The starting design was an antibody Fv modelled against a GntR family transcriptional regulator from the FCB group of bacteria. All structures and binding effects described here are model predictions, and experiments might show something different.

Target sequence: MISIDHHNGIPVFRQIIDQVKFHVVSGLLAPGDELPSTRALSGQLGLNPMTVSKAYSLLEAEGLVERRRGRPLTVKPLRDQTVHAEKLEQLKPQLTQLATMVRQLGVDRAEVVDLFHSILDTLEEDNHDT

Starting design: VH: EVQLQQSGAELVRPGASVKLSCTASGFKFTDYYLHWVKQRPEQGLEWIGRIYLSFLFTRYAPKFQDKATITADTSSNTAYLQLSSLTSEDTAVYYCTRPRGPKSKAFGYWGQGTTLTVSS VL: DIQMTQTTSSLSASLGDRVTISCRASQDVSKYLNWYQQKPDGTVKLLIYYASKLASGVPSRFSGSGSGTDYSLTISNLEQEDIATYFCQQGNDFPWTFGGGTKLEIK

Residues are numbered sequentially along each chain, not by an antibody scheme. CDR-H2 laid heavy Tyr52, Phe55, Leu56 and Phe57 across a largely nonpolar target surface that included Val20, Leu28, Leu29 and Pro36, while heavy Arg50 and Arg59 formed salt bridges with target Asp33. CDR-H1 reached target Met1, Leu28 and Asp33. CDR-H3 touched target Ser26 and, together with the light chain, met the target's C-terminal tail around Asp129.

The first variant, light Y32E in CDR-L1, left predicted binding about unchanged. The tyrosine had only grazed target Asp129, and the glutamate found no steady partner. Hydrogen bonds from heavy Arg100 and Lys105 to target Asp129 disappeared, as did the packing of light Tyr50 against target His128, at little apparent cost. The starting design remained the baseline.

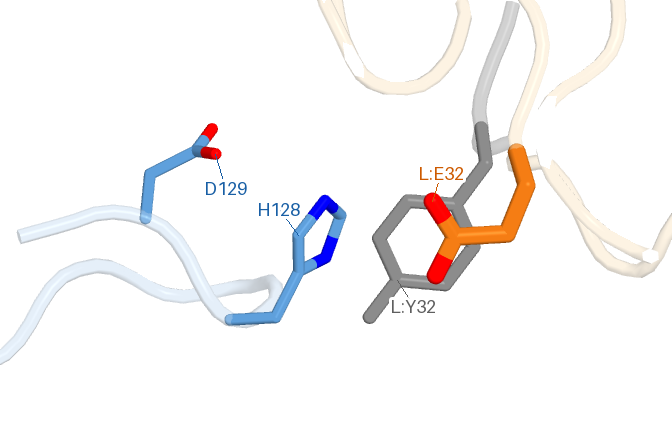
Light Y32E is shown near target His128 and Asp129, with the old side chain gray, the new one orange and target residues blue. Throughout, dashed lines are the polar contacts of just the one model drawn; the text goes by what most predictions agree on, which may be fewer bonds.

Heavy S104R, in CDR-H3, gave a large predicted loss. The serine had nestled against target Asp129 and hydrogen-bonded to it. Although arginine could in principle pair with that acid, the variant had no reliable pose, suggesting that the long side chain did not fit.

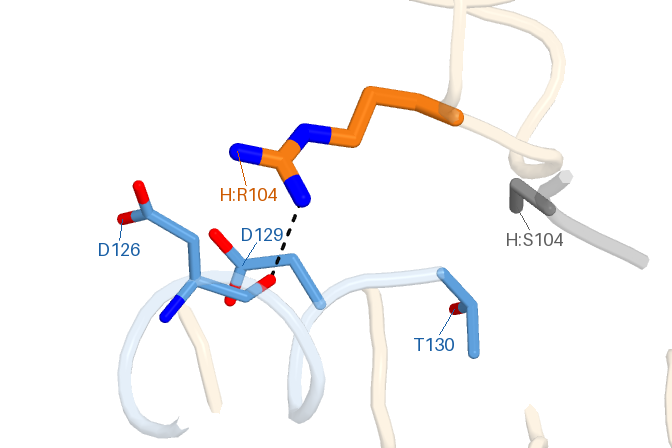
Heavy S104R is shown with target Asp126, Asp129 and Thr130.

Heavy K103S, next door, also led to a large predicted loss. The lysine had hydrogen-bonded to the backbone of target Ser26, and with serine the complex could not be modelled confidently. Serine was probably too short to span that gap from CDR-H3.

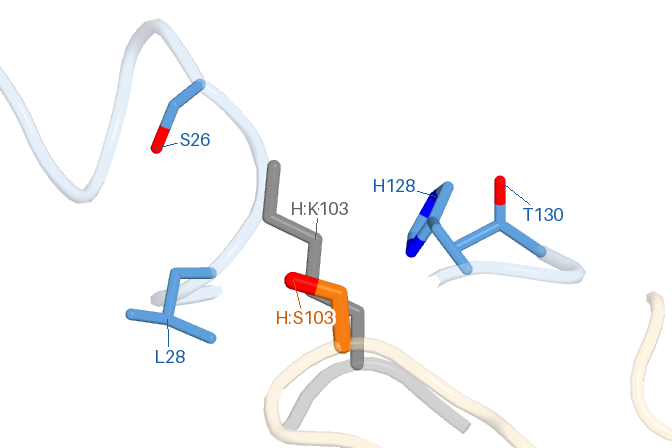
Heavy K103S is shown with target Ser26, Leu28, His128 and Thr130.

In CDR-H2, heavy S54N produced a predicted loss. The serine had hydrogen-bonded to the backbone of target Ile2 while its own backbone bonded to target Gln44. Asparagine's larger amide may not have matched that geometry, though the variant's placement was too uncertain to tell.

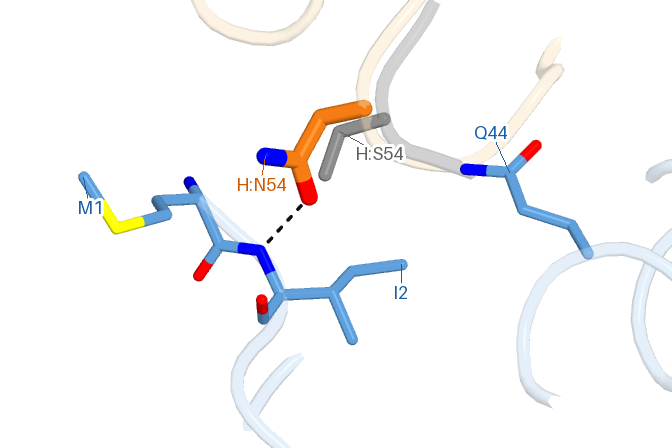
Heavy S54N is shown with target Met1, Ile2 and Gln44.

Heavy T58N, farther along CDR-H2, came out as a large predicted loss. The threonine had shared a backbone-to-backbone hydrogen bond with target Glu34, and no dependable pose emerged with asparagine. Either residue can make such a bond, so the contacts did not explain the result.

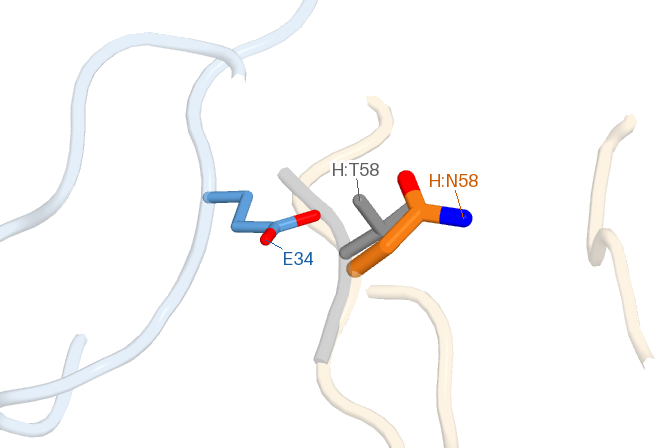
Heavy T58N is shown with target Glu34.

For heavy S104F, the predicted loss was large. The serine's close, hydrogen-bonded fit against target Asp129 gave way to a complex with no trustworthy arrangement. Phenylalanine and arginine differ in chemistry but share bulk, so their similar outcomes suggested that this CDR-H3 position had room only for a small residue.

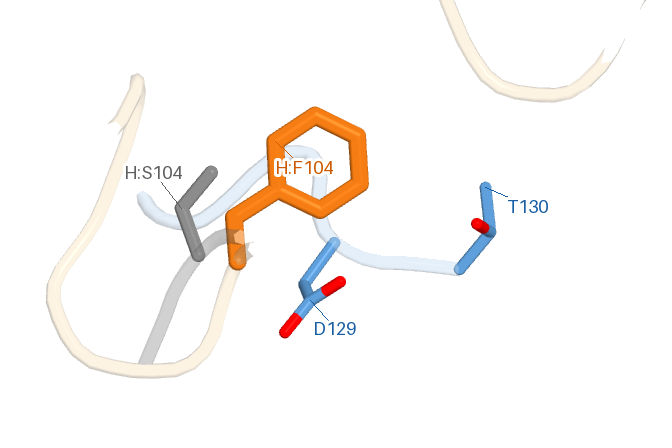
Heavy S104F is shown with target Asp129 and Thr130.

With heavy R100S in CDR-H3, the prediction hardly moved. The arginine had formed a salt bridge with target Asp129 and a hydrogen bond to its backbone, whereas the serine rested against target Thr130. The charge pair may have been worth little, as is common on flexible tails. The mutation was not kept.

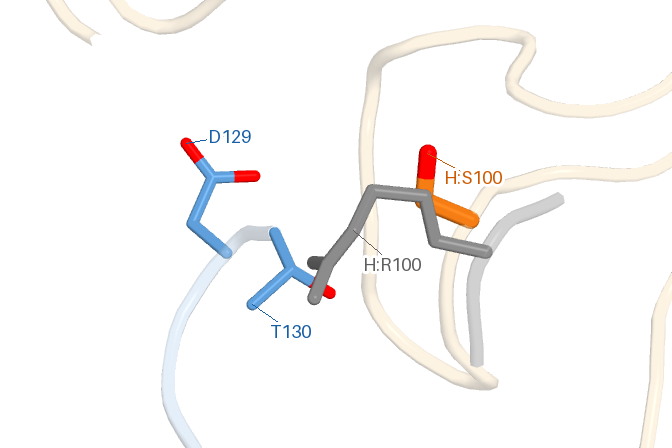
Heavy R100S is shown with target Asp129 and Thr130.

Light Y50Q, in CDR-L2, was predicted to be roughly neutral. The tyrosine had lain against target His128, while the glutamine made no lasting contact. Heavy Arg100 and Lys105 again lost their hydrogen bonds to target Asp129, another sign that some contacts with the tail were dispensable.

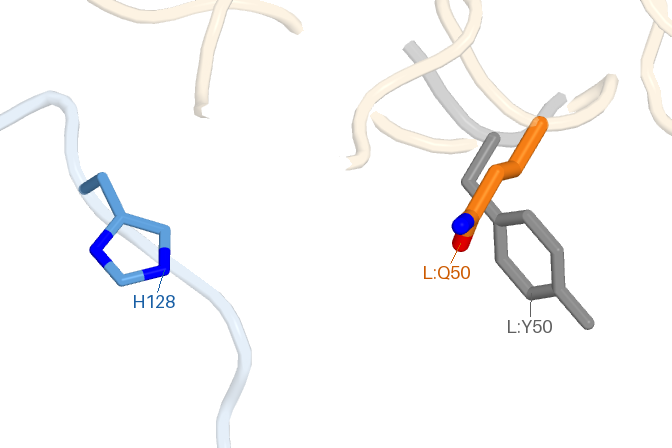
Light Y50Q is shown with target His128.

In CDR-H1, heavy Y33R caused a large predicted loss. The tyrosine had pressed against target Leu28 and hydrogen-bonded both to its backbone and to target Asp33. The arginine variant could not be placed reliably. A flexible, charged chain was probably a poor substitute for a ring beside a leucine, even with an acid nearby.

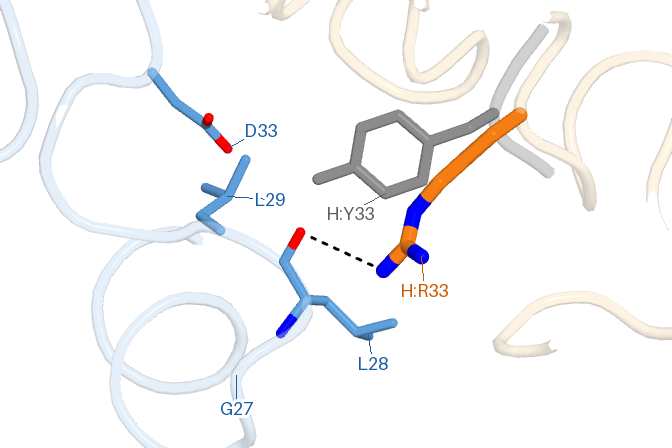
Heavy Y33R is shown with target Gly27, Leu28, Leu29 and Asp33.

Heavy Y52K, in CDR-H2, resulted in a large predicted loss as well. The tyrosine had covered target His23, Leu28 and Leu29 and hydrogen-bonded to the histidine. With lysine, the binding mode was uncertain. The mutation likely removed a broad packing surface and put a charge where it was costly to bury.

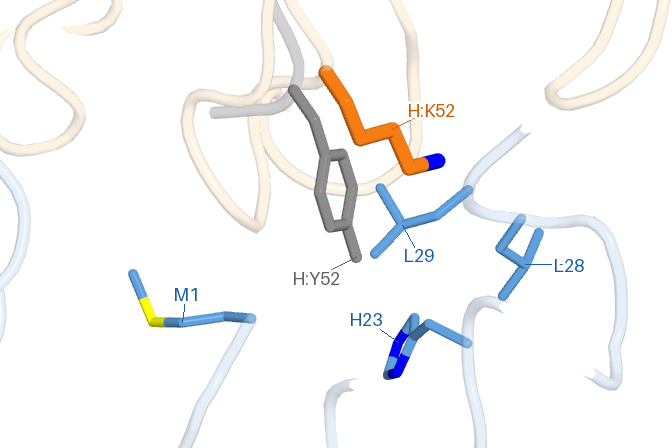
Heavy Y52K is shown with target Met1, His23, Leu28 and Leu29.

Back in CDR-H1, heavy Y33H brought a large predicted gain over the starting design and became the baseline. The histidine kept both the packing against target Leu28 and the hydrogen bond to its backbone, but gave up the bond to target Asp33. Heavy Lys103 now also leaned on target Leu28. Taken with the arginine result, this suggested that a ring able to hydrogen-bond suited the site, and that a smaller one let its neighbours settle closer.

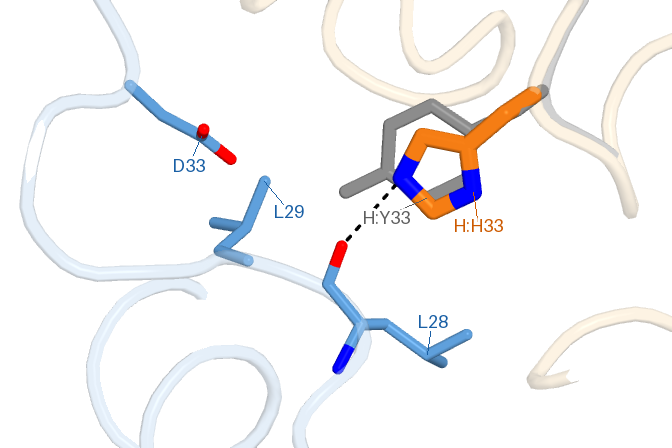
Heavy Y33H is shown with target Leu28, Leu29 and Asp33.

On this baseline, heavy R100G made little difference to predicted binding. The arginine by now only brushed target Asp129, and the glycine had no consistent contact. As with serine earlier, the long basic side chain appeared unnecessary, but removing it offered no advantage and the mutation was not carried forward.

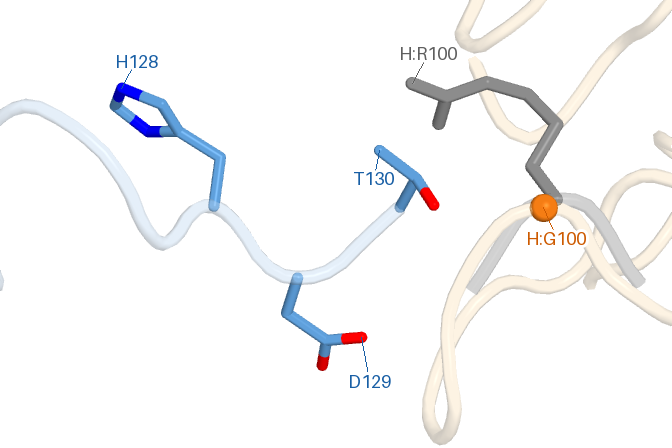
Heavy R100G is shown with target His128, Asp129 and Thr130.

Heavy T58N, repeated with heavy His33 in place, gave a predicted loss. This time the asparagine visibly retained the backbone hydrogen bond with target Glu34. Elsewhere, heavy Arg100 gained a salt bridge to target Asp129 and heavy Ser104 stopped packing against it. These distant shifts offered no clear explanation. Beta-branched threonine may simply have favored the extended backbone needed here, which would fit both results.

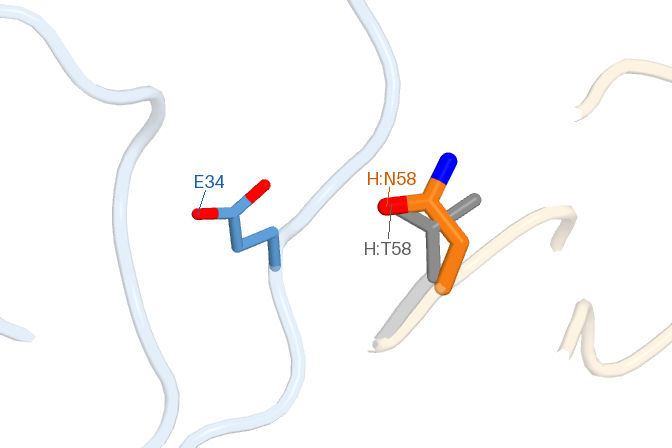
Heavy T58N is shown with target Glu34.

Heavy T30D, in CDR-H1, registered as a predicted loss. The threonine had made glancing contact with target Gln44, and the aspartate made equally faint contact with target Met1. Again heavy Arg100 gained its salt bridge and heavy Ser104 lost its packing at target Asp129. The contacts left the cause unclear, although an unpaired charge at the rim may have contributed.

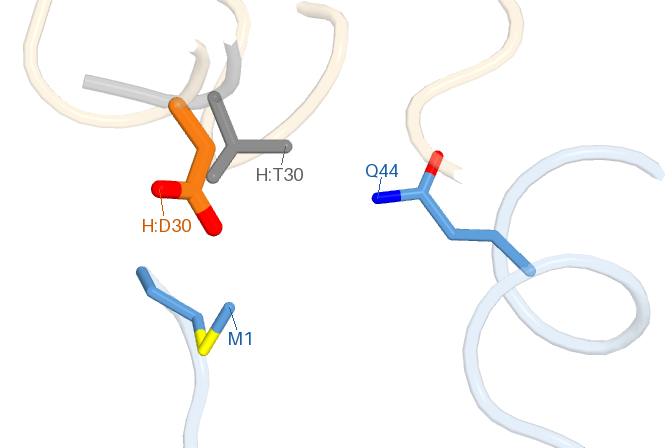
Heavy T30D is shown with target Met1 and Gln44.

In CDR-H2, heavy F55L yielded a predicted gain and joined heavy Y33H in the baseline. The phenylalanine had sat against target Ile2, Gln19, Val20 and Leu41, whereas the leucine touched target Ile2 and His23. The smaller side chain reached fewer residues, so the benefit may have come from an easier fit that preserved hydrophobic character.

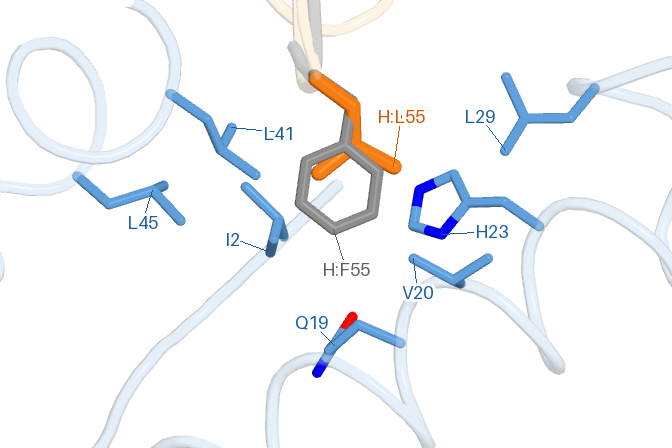
Heavy F55L is shown with target Ile2, Gln19, Val20, His23, Leu29, Leu41 and Leu45.

Heavy R50E, at the start of CDR-H2, produced a large predicted loss and was not kept. The arginine had formed a salt bridge with target Asp33, and the glutamate variant had no convincing pose. Reversing the charge probably turned that attraction into repulsion.

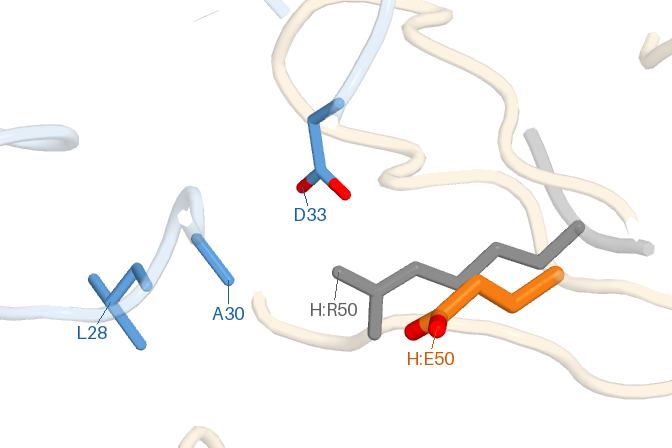
Heavy R50E is shown with target Leu28, Ala30 and Asp33.

The best design overall carried heavy Y33H and heavy F55L, with the light chain unchanged. It showed a large predicted gain over the start, and its interface was modelled with moderate confidence.

Final design: VH: EVQLQQSGAELVRPGASVKLSCTASGFKFTDYHLHWVKQRPEQGLEWIGRIYLSLLFTRYAPKFQDKATITADTSSNTAYLQLSSLTSEDTAVYYCTRPRGPKSKAFGYWGQGTTLTVSS VL: DIQMTQTTSSLSASLGDRVTISCRASQDVSKYLNWYQQKPDGTVKLLIYYASKLASGVPSRFSGSGSGTDYSLTISNLEQEDIATYFCQQGNDFPWTFGGGTKLEIK

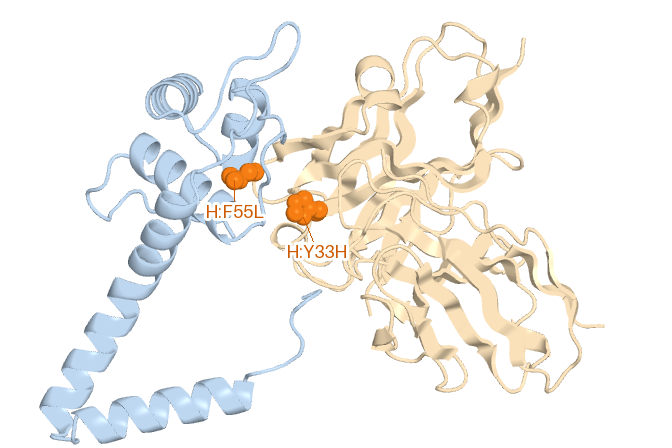
The final complex is shown with the target pale blue, the binder pale orange and the side chains of heavy Y33H and F55L as orange spheres.

Against this target, the predictions favored an interface carried mainly by the heavy chain. Heavy Tyr52, Leu55, Leu56 and Phe57 covered the nonpolar surface, with leucine preferred to phenylalanine at position 55. Histidine, a compact hydrogen-bonding ring, was the best residue tried at heavy position 33 beside target Leu28. Target Asp33 was met by positive charge from heavy Arg50 and Arg59. Heavy positions 56, 57 and 59 were never varied, so their roles rested on modelled contacts alone.

The predictions also favored small serines at heavy positions 54 and 104, threonine at 58, and a long lysine at 103 to reach target Ser26. Heavy Arg100, light Tyr32 and light Tyr50 tolerated the replacements tried. The changes to avoid were long charged chains in place of the rings at heavy 33 and 52, acids at heavy 30 and 50, and bulk at heavy 104.